# Reshaping a nanobody against a VOC family protein

A phenylalanine on a helix stands out at this site on a VOC family protein from Actinomycetes. It shares a greasy patch with a valine and a tryptophan, beside a stretch of chain rich in acidic residues.

Target sequence: MTRGLHHIGYWVDNLDAAMAQASELLGVGPFTVLEHIDLGDFRFHGESSGDVSGDLNGDVPGEPATLEHTAAFAAWGPVLLELNVVHRIDPPELRAALGVAPGRVSHVAWTTDDLTAENAHMAAAGCPLLTTSVGGAVANWYGGGPLFGHPIEVHQPPEGVRRFWQSLFDAAP

Starting nanobody: EVQLVESGGGLVQTGDSLRLSCAASGSDIGDFRVAWFRQAPGKQRELVARVNIDGATDYADFAKVRFTISRDTAKQTVYLQMSSLRPEDTAVYYCAVQEYIFTYWGQGTQVTVSS

That phenylalanine is the target's F164. Numbering runs sequentially along each chain, with no antibody scheme. All structures and outcomes here are computed by a predictive model, and none is measured in an assay. Each design is built from and compared with the best so far, called the working design. Substitutions always refer to the binder.

## Y100→F, F102→I and T103→S

Problem: Is this CDR3 variant's predicted binding stronger or weaker?

Solution: Much weaker. Originally, Y100 rests on the target's P158 and V161, F102 covers its L34, G160, V161 and F164, and T103 hydrogen-bonds to its E35 backbone. The variant has no reliable pose, so even these conservative-looking changes cannot be judged separately.

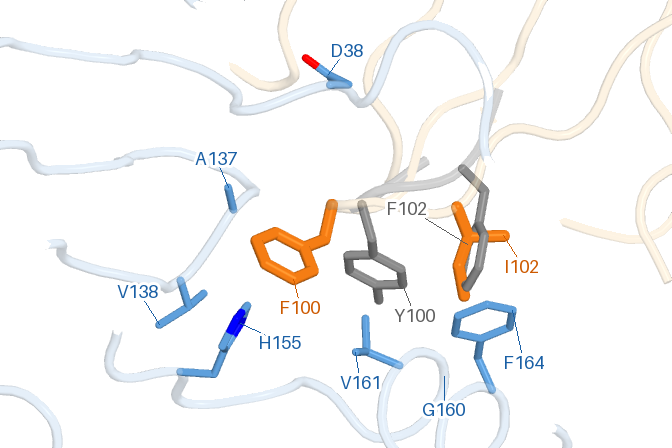
Y100→F and F102→I near target G160, V161 and F164, with old side chains gray, new ones orange and target residues blue. Each close-up shows one of several predicted models, with close polar atoms joined by dashes; the text follows the consensus of the predictions, so the two can differ.

## Q98→P, I101→M and F102→V

Problem: Is the binder improved by these CDR3 substitutions?

Solution: It appears not; predicted binding worsens sharply. Q98 had hydrogen-bonded to the target's H36 backbone, which proline's side chain cannot do. I101 had nestled among target L34, I37, A137, V161 and F164. With F102 also shrunk and no clear pose, the cause stays open.

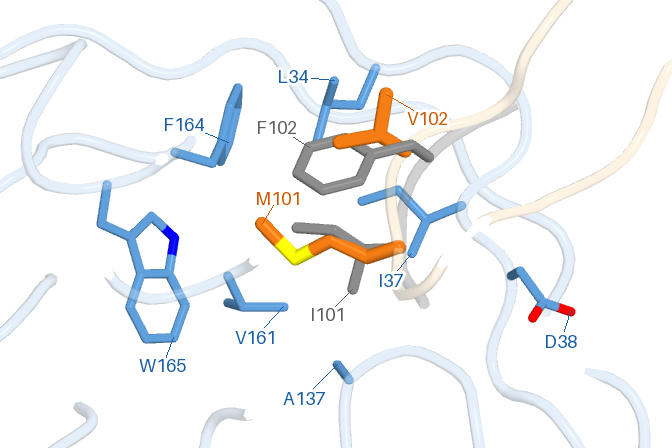
I101→M and F102→V near target L34, I37, V161 and F164.

## R33→L, Y100→R and I101→R

Problem: Could these substitutions give a tighter modelled hold on the target?

Solution: No, a far looser one, with no dependable pose. CDR1 gives up R33's salt bridge to target D38, while two charges enter CDR3 positions that faced nonpolar surface. Burying charge is usually costly, though nothing isolates that effect here.

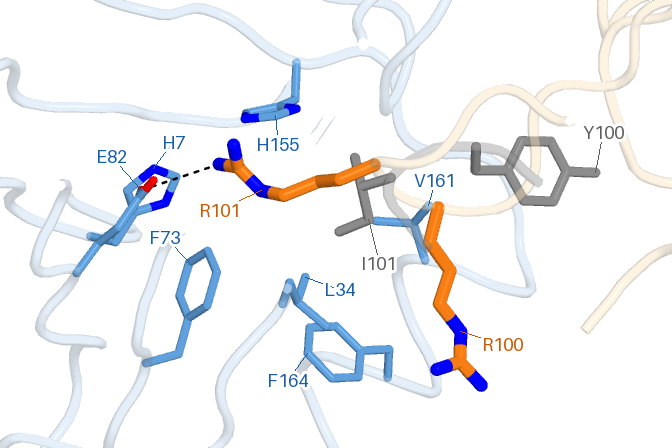
I101→R and Y100→R near target L34, V161 and F164.

## F102→V

Problem: Does F102→V alone tend to improve or spoil predicted binding?

Solution: It tends to spoil it badly, and the model cannot place the binder with confidence. Valine is hydrophobic but short, and probably cannot span the gap from target L34 to F164 as the ring does. This change could be enough to explain the earlier loss that included it.

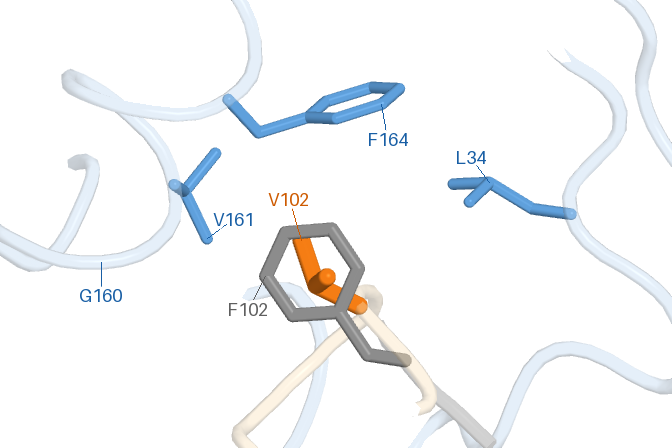
F102→V beside target L34, G160, V161 and F164.

## F102→P

Problem: Which word fits the F102→P variant's predicted binding, stronger or weaker?

Solution: Weaker, by a wide margin. Again no firm pose emerges. Proline removes the broad aromatic face that lay against the target's helix and also constrains the CDR3 backbone; either could matter.

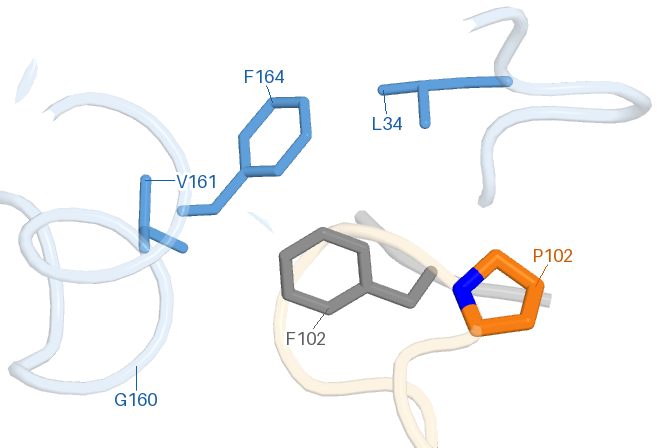
F102→P beside target L34, G160, V161 and F164.

## I101→Y, F102→L and T103→V

Problem: Do these substitutions improve the binder?

Solution: It appears not; predicted binding worsens, and the pose is uncertain. Tyrosine brings bulk to I101's place in the greasy patch, leucine replaces the neighboring ring, and valine lacks threonine's hydroxyl. Their separate effects are unknown.

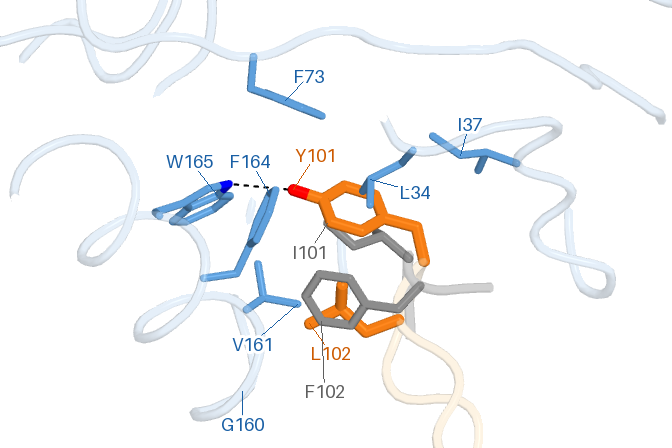
I101→Y and F102→L near target L34, I37, F164 and W165.

## R33→I

Problem: Could R33→I in CDR1 tighten the modelled hold?

Solution: Yes, greatly. Isoleucine gives up the salt bridge to target D38, but still leans on that residue and also touches G40. Elsewhere, binder L47 meets target R88 and binder N52 hydrogen-bonds to the target's D41 backbone. Binder R45 loses its bond to target H36, and binder D54 ends up near the like-charged D41.

A compact side chain may let the binder settle better against this loop, and an exposed salt bridge often earns little because water competes for both partners. R33→I joins the working design.

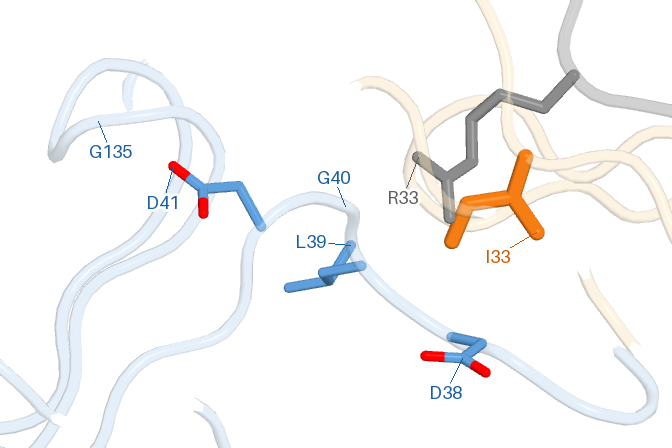
R33→I beside target D38, G40 and D41.

## D54→S, I101→L and T103→K

Problem: Do these substitutions tend to help or harm predicted binding?

Solution: They help considerably. In CDR2, S54 makes no lasting contact but removes the negative charge near target D41. In CDR3, I101 had been touching target L34, F164 and W165; leucine trades F164 for A137 and V161. K103 drops threonine's bond to the target's E35 backbone, keeps the one to H36 and also lies against that histidine.

Binder R50 and Q98 gain hydrogen bonds to the backbone of target G40 and D38, respectively, and binder I53 reaches target G135. Less repulsion and a better fit are both plausible, but no single substitution can take the credit. All three are carried forward.

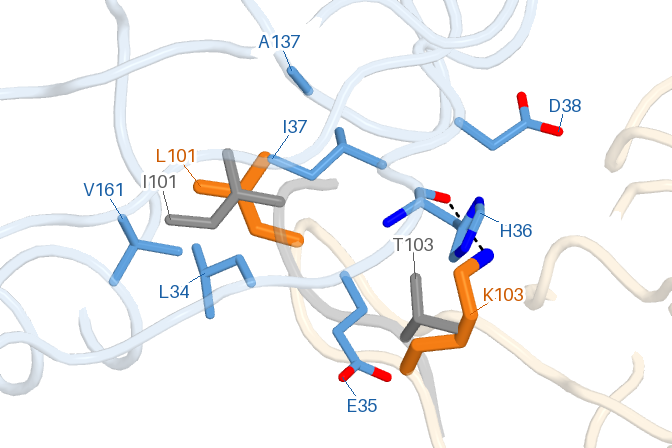
I101→L and T103→K near target L34, E35, H36, A137 and V161.

## D31→L, D58→V and Y100→S

Problem: Is this variant predicted to bind more strongly or more weakly?

Solution: Neither; about equally. Position 31 in CDR1 has no stable contact either way. In CDR2, valine replaces D58's salt bridge to target R88 with a glancing touch, and S100 only grazes the P158 and V161 surface that tyrosine covered. Those contacts seem dispensable in this combination, but the working design stays unchanged.

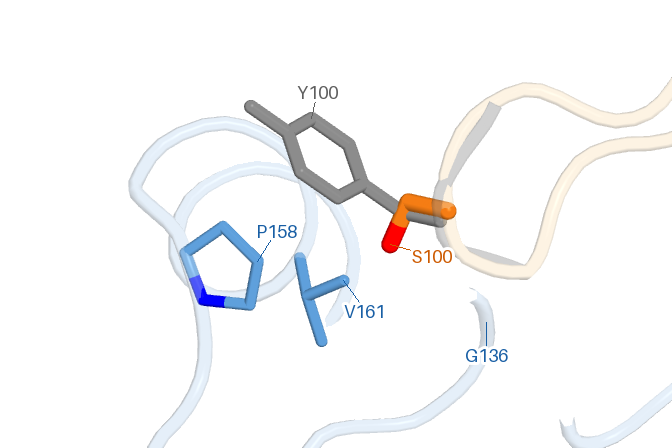
Y100→S near target G136, P158 and V161.

## Y100→I

Problem: Is the binder improved by Y100→I?

Solution: It appears not; predicted binding falls steeply. Isoleucine keeps contact with target P158 and loses V161. That hardly explains the result, since serine was tolerated with little contact, albeit alongside other changes. Isoleucine's branching close to the backbone may suit this loop poorly.

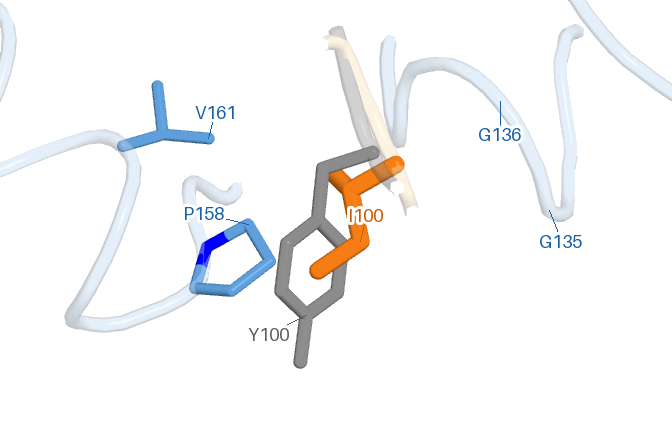
Y100→I near target G136, P158 and V161.

## D58→L, L101→I and K103→R

Problem: Could this combination give a tighter modelled hold?

Solution: No, a much looser one. L58 swaps the salt bridge for packing against target T66 and R88. I101 gains target F164 and a backbone bond to G136, but loses A137 and W165. R103 keeps the hydrogen bond to target H36 without lying against it.

Binder F102 also leaves target L34, and binder R50 loses its bond to G40. The interface seems to shift, though the responsible substitution is unclear.

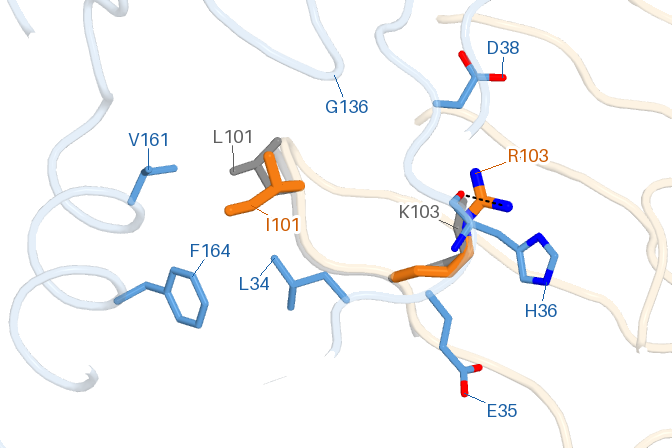
L101→I and K103→R near target L34, H36, G136 and F164.

## Y100→Q, L101→M and F102→Y

Problem: Do these CDR3 substitutions tend to improve or spoil predicted binding?

Solution: They tend to spoil it. Q100 leaves target P158 for G160 and a hydrogen bond to the V161 backbone. M101 trades target A137 and W165 for F164. Y102 merely brushes target L34, where phenylalanine had covered L34, V161 and F164. The new polar contact may not repay the lost packing.

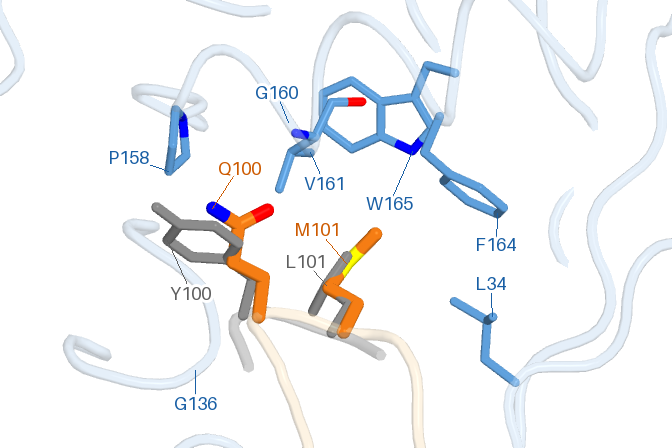
L101→M and Y100→Q near target L34, P158, V161, F164 and W165.

## I33→R

Problem: With arginine restored, is predicted binding stronger or weaker?

Solution: Far weaker. R33 recovers its salt bridge to target D38 and adds hydrogen bonds to the target's D38 and G135 backbone. However, binder R50 loses its bond to target G40 and sits near the positive R88, while binder L101 and F102 lose target A137 and L34, respectively. Arginine's own contacts look attractive, but they seem to come at its neighbors' expense.

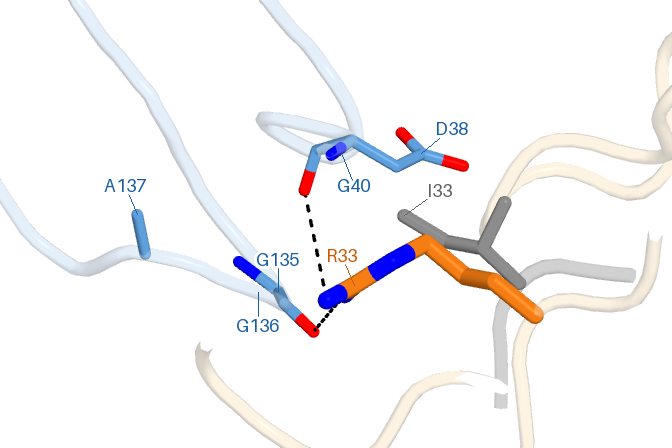
I33→R beside target D38, G40 and G135.

## F102→Y

Problem: Does F102→Y alone improve the binder?

Solution: It appears not; predicted binding worsens. The ring loses target V161 and F164 and only skims L34. Tyrosine adds just a hydroxyl, so this spot probably has no room or polar partner for it. That could also account for the decline when Y100→Q and L101→M accompanied it.

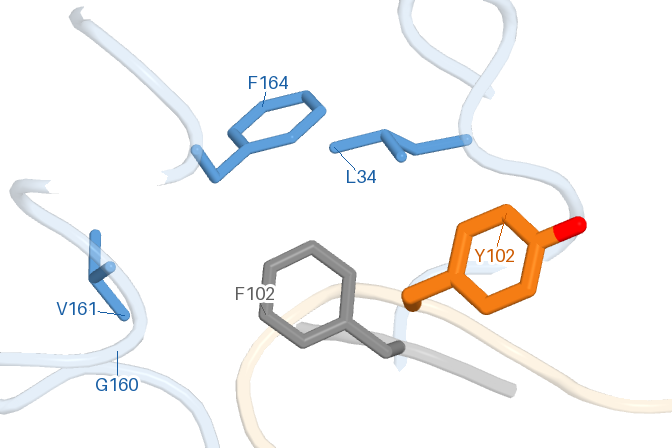
F102→Y beside target L34, G160, V161 and F164.

## N52→L, F102→M and K103→S

Problem: Could these substitutions tighten the modelled hold?

Solution: No, it loosens greatly, leaving no trustworthy pose. N52 in CDR2 had only a faint touch on target G40 and D41. Methionine removes the ring at 102, and serine is probably too short to lie along target H36 as lysine did. The ring's loss fits earlier results but is not isolated here.

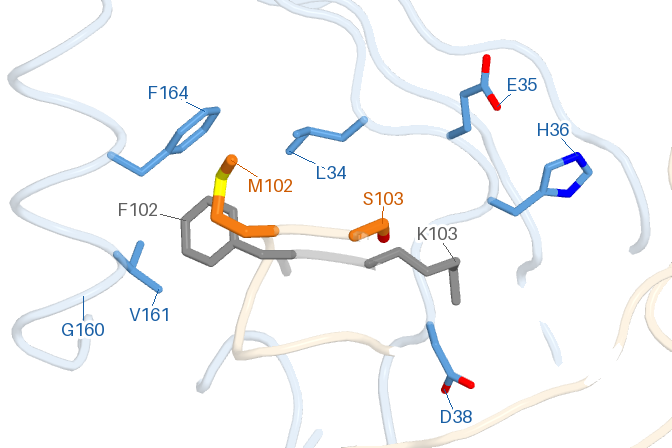
F102→M and K103→S near target L34, H36, V161 and F164.

## I53→V, Q98→I and Y100→H

Problem: Do these substitutions tend to help or harm predicted binding?

Solution: They harm it severely. Valine shortens the CDR2 side chain that reached target G135, isoleucine lacks the amide with which Q98 could bond to the target's D38 backbone, and histidine puts a more polar ring where tyrosine met P158 and V161. Without a settled pose, these remain possible causes.

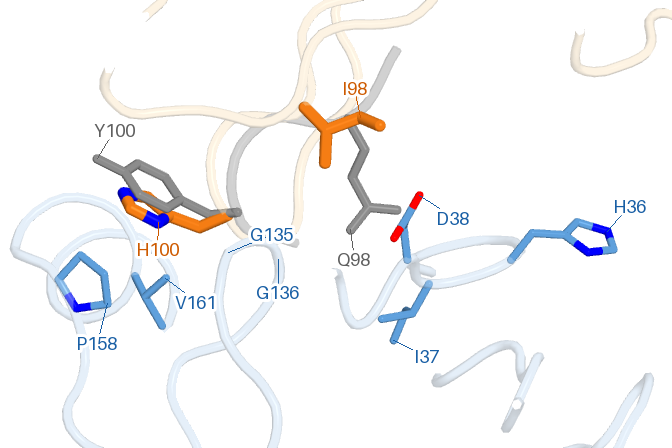
Y100→H and Q98→I near target H36, D38, P158 and V161.

## The resulting design

The best design overall carries R33→I, D54→S, I101→L and T103→K. It has a confidently modelled interface and is predicted to bind far better than the starting nanobody.

Final sequence: EVQLVESGGGLVQTGDSLRLSCAASGSDIGDFIVAWFRQAPGKQRELVARVNISGATDYADFAKVRFTISRDTAKQTVYLQMSSLRPEDTAVYYCAVQEYLFKYWGQGTQVTVSS

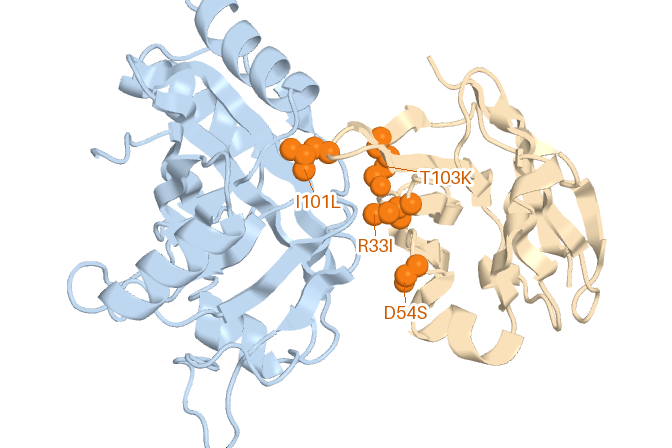
The whole final complex, with the target pale blue, the binder pale orange and side chains that differ from the start as orange spheres.

## What this target wants

Against the target's greasy patch, the predictions favor phenylalanine at binder position 102, covering L34, V161 and F164. Valine, proline and tyrosine each do worse there on their own. Leucine at 101, reaching target A137 and W165, is favored as part of a combination. Tyrosine suits 100; serine appears tolerable, while isoleucine is best avoided.

Along the target's acidic loop, the predictions favor compact isoleucine over arginine at binder position 33, despite the salt bridge on offer with D38. The best model has binder R50 pairing with D38 instead, Q98 and K103 bonding to the target's backbone, and framework F37 and W105 resting on its H36. Neutral serine at 54 avoids a like charge near target D41, although neither it nor K103 is tested alone.

Above all, the predictions favor preserving the CDR3 packing and avoiding side chains that gain contacts of their own while displacing their neighbors.